Researcher: The target is peptide deformylase from the Patescibacteria group, possibly just one domain of it, and the binder is a 63-residue minibinder.

Target sequence: MKKIVQKEDKILREHTKEIPVGEITTPKIKKVLKEMSEALKSQSDGVAIAAPQIGYLLSTFVVSGKIFHKDFVRGEKEFKKIPEEEIQKNLIFINPKISKLSKEKEWLPEGCLSVRWLYGKNRRSKKATVTAYDENGKKFQRGASGLLAQIFQHETDHLRGVLFIDNAKDVKEELPK

Starting binder: MLVVRFLEGIFGLFDEETESKYTAWKYDGEWIFKKINDDGSTDATDEEKEKAKKAIEEYLKKQ

Predicted starting complex, target first:
């Protein structure tokens, strides 16, 4: 299982490369996506992960299917246990581009698997639309609000070398107990 | 004037005049300076690096 790099690693400040569409379904890219999902699953508080966080400068991120569960709760240090059989498949976004952002914004609490154990608030658009390719090389567009819209903005920032702490306010350390 | 903050080994810098943002840290004994803008993380110019380095040195003297 790949190690999740931390904020001092310069790979997190590099721009990623797009995956050529014809390569999306190759064993090489399938392995990268599997490793991203495994790394994400290894972190009980994780909701999404971008490829640079495990050492790949590729334009892709993965969202945990658990965020779609009716009993999912964000913002607490302890995570509710959700039976694995009730968790939807992860969502995979390859070569994602934000194609629309709402004018309305809000301050939202954020953390990051690569910025342990710092938490702060970022100003994010309330709604966001991403255009991307899925793991089968099929192009799609997904509109979102709430947590998923926040995730879209957070994860696409990773793909251009931006960490949440670059723009966050009220950043403080909250060590796990 | 560059406003400096330090977050667990990484410096954040904000230029109040230009509203430009920078981040700086040491990696493998070398200083890395990046400008944070609409295009994401980009290289800082030599002038920006020198201004940031001086601001960091002044910040550290006060700690």
């Amino acid at each position: 299982m790949k190690k999740i790099v931390q904020k001092e690693d310069k790979i997190l400040r590099e721009h990623t490369k797009e995956i050529p569409v014809g390569e999306i379904t190759t064993p090489k890219i399938k392995k990268v996506l599997k490793e991203m999902s495994e790394a994400l699953k290894s972190q009980s508080d994780g909701v999404a992960i971008a490829a640079p966080q495990i050492g790949y400068l590729l334009s892709t991120f993965v969202v945990s299917g658990k965020i779609f569960h009716k009993d999912f709760v964000r913002g607490e240090k302890e995570f509710k246990k959700i039976p694995e059989e009730e968790i939807q498949k992860n969502l995979i976004f390859i070569n994602p581009k934000i194609s629309k952002l709402s004018k309305e914004k809000e301050w939202l609490p954020e953390g990051c698997l690569s910025v342990r154990w710092l938490y702060g608030k970022n100003r994010r658009s309330k709604k966001a639309t991403v255009t991307a390719y899925d793991e089968n090389g099929k192009k799609f567009q997904r509109g979102a609000s709430g947590l998923l819209a926040q995730i879209f903005q957070h994860e696409t920032d990773h793909l251009r070398g931006v960490l949440f702490i670059d723009n966050a306010k009220d950043v403080k350390e909250e060590l796990p107990k | 004037m560059l406003v400096v903050r330090f977050l667990e080994g990484i410096f954040g810098l904000f230029d109040e005049e230009t509203e430009s943002k920078y981040t700086a840290w040491k990696y493998d004994g070398e200083w890395i300076f990046k400008k944070i803008n609409d295009d994401g993380s980009t290289d800082a110019t030599d002038e920006e690096k020198e201004k940031a380095k001086k601001a960091i040195e002044e910040y550290l003297k006060k700690q």

What is the site like?

Modeller: It spans target helices and loops, with charged residues such as Lys10, Arg13, Arg160 and Asp166 and nonpolar ones such as Leu118, Ile165 and Val171. The binder meets it with strands and loops. Every structure and binding effect here is inferred by computation, not observed.

Researcher: With the starting binder as the working design, what does the loop substitution Glu8Pro do?

Modeller: It gives a predicted loss. Binder Glu8 lies against target Leu118 and hydrogen-bonds through its backbone to target Lys7, though it is near the like charge of target Glu173. Proline removes that charge and stiffens the loop, but the variant has no reliable placement on the target.

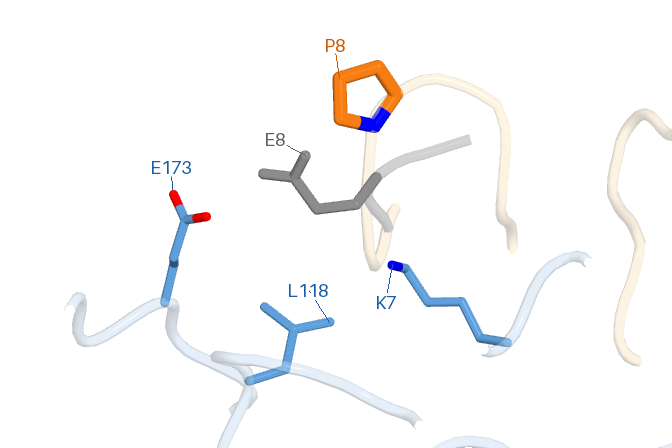
Binder Glu8Pro near target Lys7, Leu118 and Glu173, with the old side chain gray, the new one orange and target residues blue. Only one of the repeated predictions is pictured each time, with dashes for its possible hydrogen bonds; the description keeps to bonds found in a majority of the models.

Researcher: What about Arg5Lys with Lys21Ser, in the first and third strands?

Modeller: The pair ranks worse. Binder Arg5 hydrogen-bonds to the backbone of target Ile165 and Ala168, and binder Lys21 to target Asn167. Lysine lacks arginine's forked set of donors, and serine has little reach. Either could matter, but the variant's pose is uncertain.

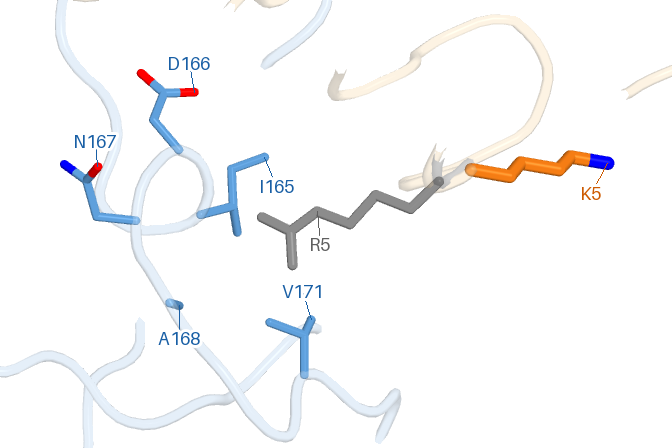
Arg5Lys, overlaid on the earlier pose, with target Ile165, Asp166, Asn167, Ala168 and Val171.

Researcher: And Gly40Pro, in the loop after the fourth strand?

Modeller: Predicted affinity decreases. Binder Gly40 only grazes target His15, Arg160 and Val162, but neighbouring binder residues make backbone hydrogen bonds to the target. Proline may forbid the loop shape they need, and no dependable pose emerges.

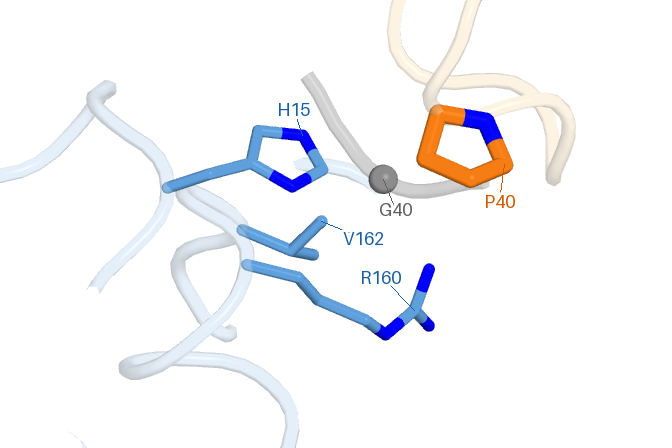
Gly40Pro, overlaid on the earlier pose, with target His15, Arg160 and Val162.

Researcher: How does Glu8Leu fare?

Modeller: It is predicted to be harmful. Leucine might seem a natural partner for target Leu118, yet the binding arrangement becomes uncertain. Removing the charge near target Glu173 is apparently not enough.

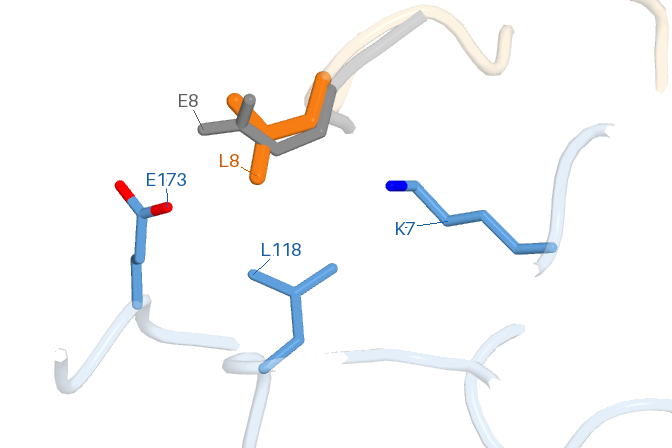
Glu8Leu with target Lys7, Leu118 and Glu173.

Researcher: Suppose Glu8Trp comes with Ile36Tyr, in the fourth strand?

Modeller: That is a predicted loss. Large rings replace the side chains lying against target Leu118 and Asp166, respectively. Crowding is possible, but without a trustworthy pose neither substitution can be singled out.

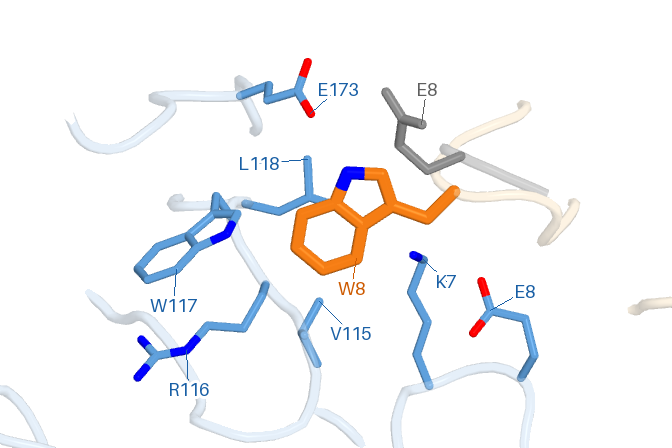
Glu8Trp, overlaid on the earlier pose, with target Lys7, Glu8, Val115, Arg116, Trp117, Leu118 and Glu173.

Researcher: What does Ile32Trp do, also in the fourth strand?

Modeller: Predicted affinity increases, and this becomes the working design. Both side chains rest against target Lys10, but tryptophan's broad ring may better suit the lysine's long carbon chain and positive tip. Binder Tyr27 also picks up a contact with target Asp9.

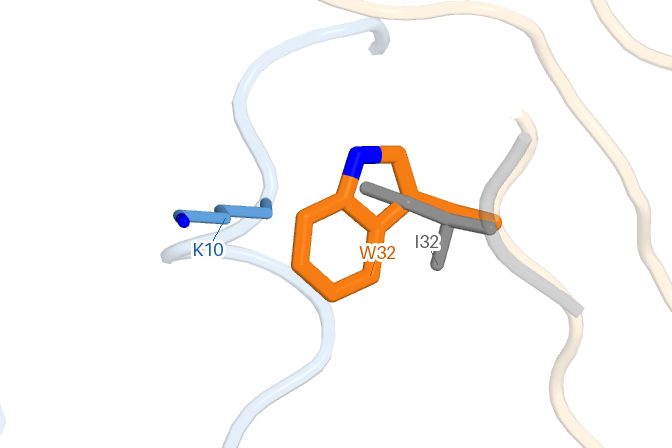
Ile32Trp with target Lys10.

Researcher: On that design, what about Glu8Leu with the loop substitution Thr42Arg?

Modeller: The predicted loss is large. Binder Glu8 still lies against target Leu118 beforehand, while binder Thr42 has no lasting contact. The variant cannot be placed reliably. Leucine has already ranked worse alone, but the arginine's share is unknown.

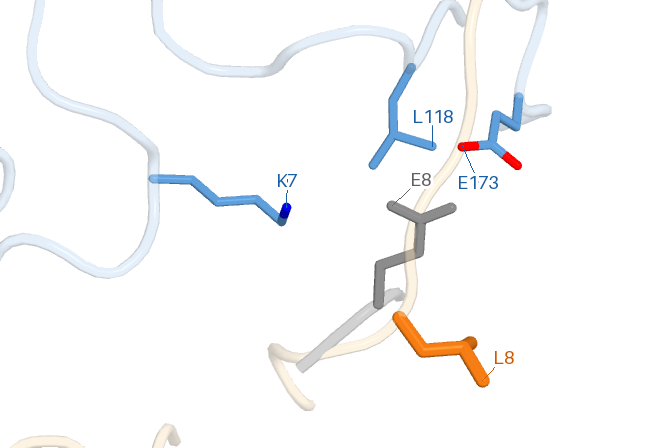
Glu8Leu, overlaid on the earlier pose, with target Lys7, Leu118 and Glu173.

Researcher: And Ser41Thr, in the same loop as Thr42?

Modeller: It ranks worse. Binder Ser41 hydrogen-bonds to the backbone of target Arg13, uses its own backbone to bond with target His15 and Arg160, and sits against target Gly161. Threonine keeps all of this, and binder Lys34 gains a salt bridge to target Glu14. However, binder Asp39 loses its backbone bond to target His15, so the extra methyl group may nudge the loop.

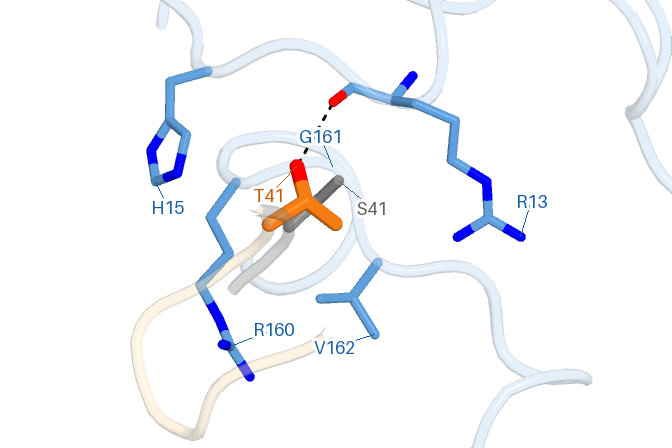
Ser41Thr with target Arg13, His15, Arg160, Gly161 and Val162.

Researcher: What happens with Ser41Trp?

Modeller: Predicted affinity decreases sharply. Serine's close hydrogen bonds give way to an uncertain pose. A bulky ring probably cannot fit where the two backbones approach so closely.

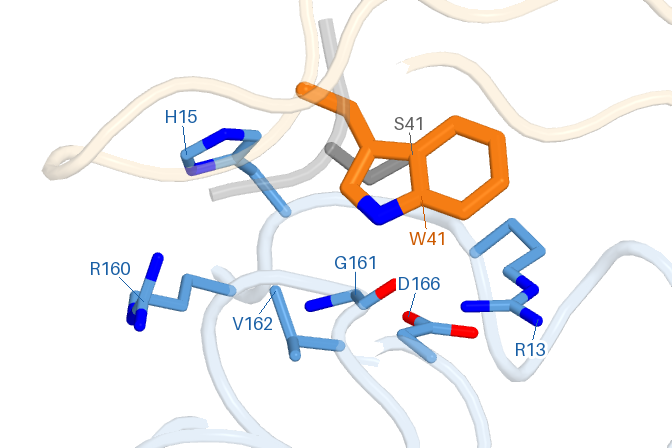
Ser41Trp with target Arg13, His15, Arg160, Gly161, Val162 and Asp166.

Researcher: And Ser41Leu?

Modeller: It is predicted to be very harmful, again with no clear placement. Leucine lacks the hydroxyl that reaches target Arg13. Since threonine keeps a hydroxyl and still ranks worse, size looks like the shared problem.

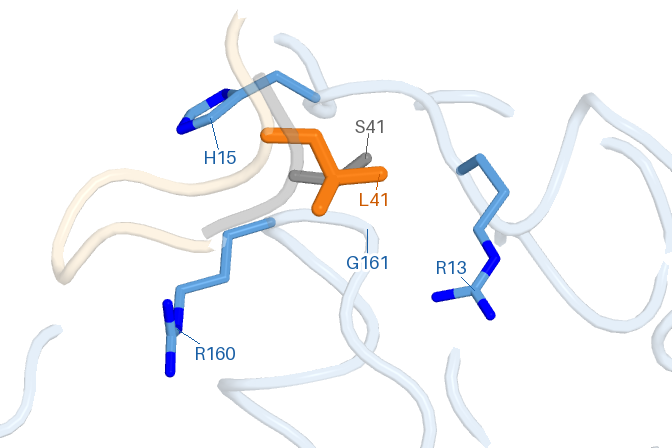
Ser41Leu with target Arg13, His15, Arg160 and Gly161.

Researcher: What about Glu8Pro together with Tyr27Gln, in the third strand?

Modeller: Together they give a predicted gain and are carried into the working design. Binder Pro8 keeps the contact with target Leu118, sheds the charge near target Glu173, and restores a backbone bond to target Lys7 that is absent in the Ile32Trp design. Binder Tyr27 leans on target Glu8 and Asp9, whereas glutamine only brushes these and target Lys10. Binder Leu7 now meets target Ile165, and binder Thr23 meets target Arg13.

Proline alone ranks worse in the starting binder, so the benefit may come from glutamine, from the pairing, or from having Trp32 present.

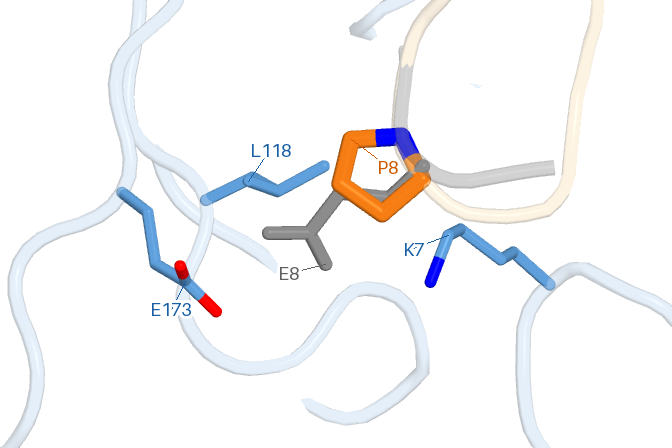
Glu8Pro with target Lys7, Leu118 and Glu173.

Researcher: How does Gln27Arg compare?

Modeller: It ranks far worse. Arginine replaces glutamine's light touch by lying against target Glu8 and bonding to its backbone. Binder Ile10 also gains a contact with target Ile165, and binder Thr23 a hydrogen bond to target Asp166. But binder Arg5 loses its bond to target Ala168, binder Leu7 leaves target Ile165, and binder Pro8 loses its bond to target Lys7. The long side chain may shift the binder at the expense of its first strand and the following loop.

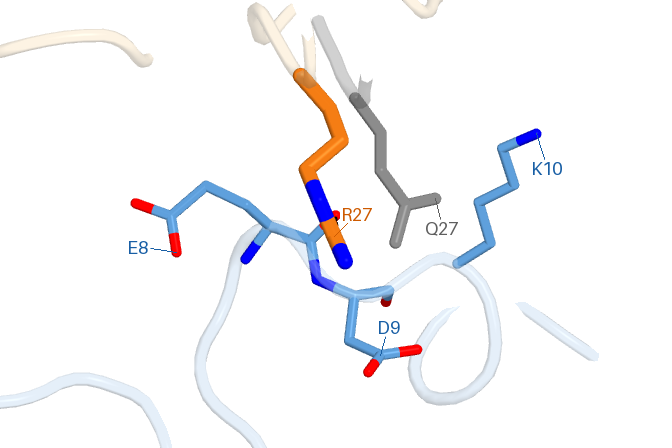
Gln27Arg with target Glu8, Asp9 and Lys10.

Researcher: What does Lys21Thr do?

Modeller: It brings a large predicted loss. In the working design, binder Lys21 hydrogen-bonds to target Asn167 and the backbone of target Asp166. Threonine is probably too short to do the same, and the pose becomes unreliable.

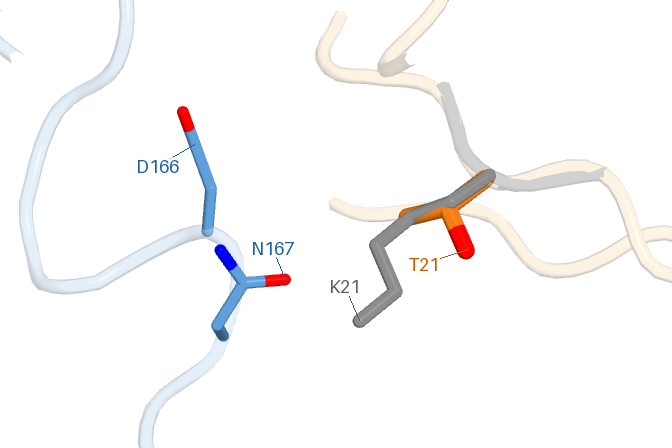
Lys21Thr, overlaid on the earlier pose, with target Asp166 and Asn167.

Researcher: And Phe6Lys, in the first strand?

Modeller: Predicted affinity increases greatly, so Lys6 joins the working design. Neither side chain contacts the target consistently, and the only new contact is between binder Ile10 and target Ile165. Gln27Arg gains that too, so the contacts do not explain this result. An indirect effect on the binder's fold or surface is possible.

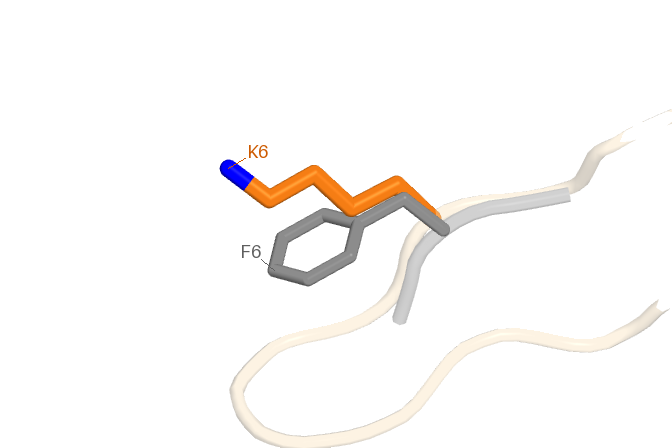
Phe6Lys, with no target residue close enough to be drawn.

Researcher: What about Lys21Leu?

Modeller: This variant ranks worse. Leucine rests against target Asp166, but its hydrocarbon side chain cannot replace lysine's hydrogen bonds to Asp166 and Asn167. Together with threonine, it suggests that this position needs both reach and a hydrogen-bond donor.

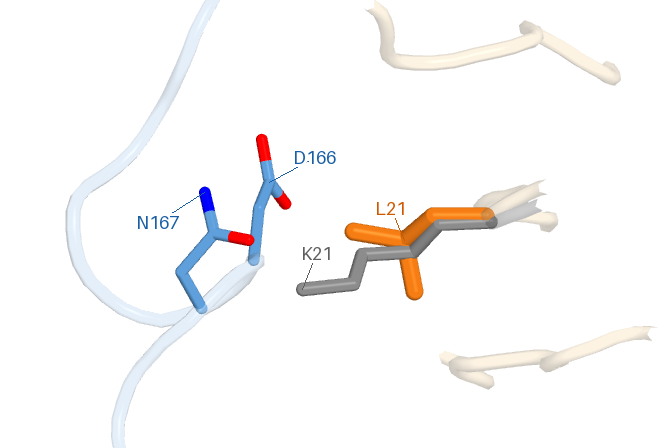
Lys21Leu with target Asp166 and Asn167.

Researcher: And Thr23Gln, along the same strand?

Modeller: It is predicted to be strongly harmful. Binder Thr23 sits against target Arg13, while the glutamine variant has no convincing pose. Threonine's compact, branched shape favors strands, and a longer, more flexible side chain may fit less well here.

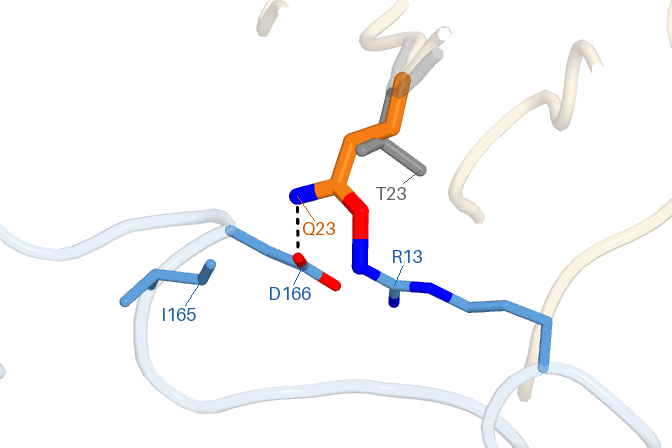
Thr23Gln with target Arg13, Ile165 and Asp166.

Researcher: What happens with Asp39Leu and Ser41Ala together?

Modeller: The pair is predicted to be harmless, ranking about the same, and the working design stays as it is. Binder Leu39 keeps the bond to target His15, which uses the binder's backbone. Binder Ala41 loses serine's contacts with target Arg13 but retains those with target His15, Arg160 and Gly161. Small size may matter more than the hydroxyl, although the two substitutions could offset each other.

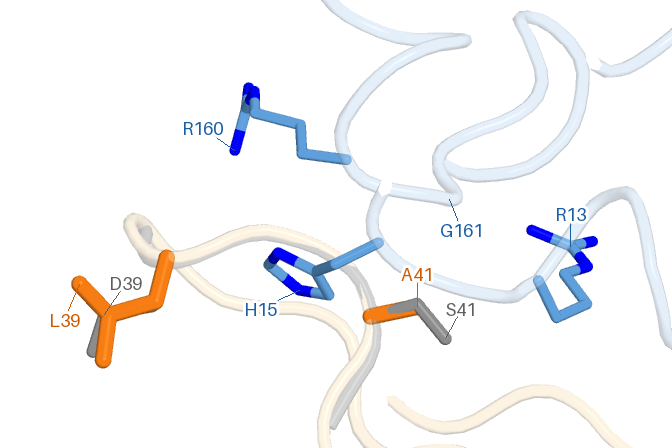
Ser41Ala and Asp39Leu with target Arg13, His15, Arg160 and Gly161.

Researcher: Which design comes out best overall?

Modeller: The one carrying Phe6Lys, Glu8Pro, Tyr27Gln and Ile32Trp. It ranks far better than the start, and its interface is predicted with confidence.

Final binder: MLVVRKLPGIFGLFDEETESKYTAWKQDGEWWFKKINDDGSTDATDEEKEKAKKAIEEYLKKQ

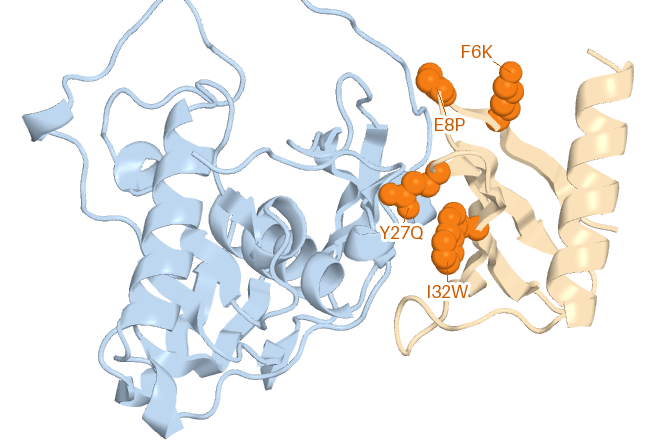
The whole final complex, with the target pale blue, the binder pale orange and side chains that differ from the start as orange spheres.

Researcher: So what does this target want from a binder?

Modeller: The predictions favor long hydrogen-bond donors near target residues 165 to 168, as supplied by binder Arg5 and Lys21. Beside them, nonpolar binder Leu7 and Ile10 cover target Ile165, with Leu7 also reaching target Leu118 and Val171. Aromatic binder Trp25 and Trp32 lie against target Lys10, and compact binder Thr23 against target Arg13. Leu7, Ile10 and Trp25 are never varied, so their importance is inferred only from contacts.

The binder loop from 38 to 41 holds target His15 and Arg160 through its backbone, and does best with glycine retained at 40 and a small residue at 41. Binder Pro8 is favored in the company of Gln27 and Trp32, and lysine is preferred to phenylalanine at binder position 6, despite making no steady contact.

On the binder, the predictions argue against bulk at 41, proline at 40, leucine at 8, threonine or leucine at 21, glutamine at 23 and arginine at 27, whose new contacts come at the cost of existing ones.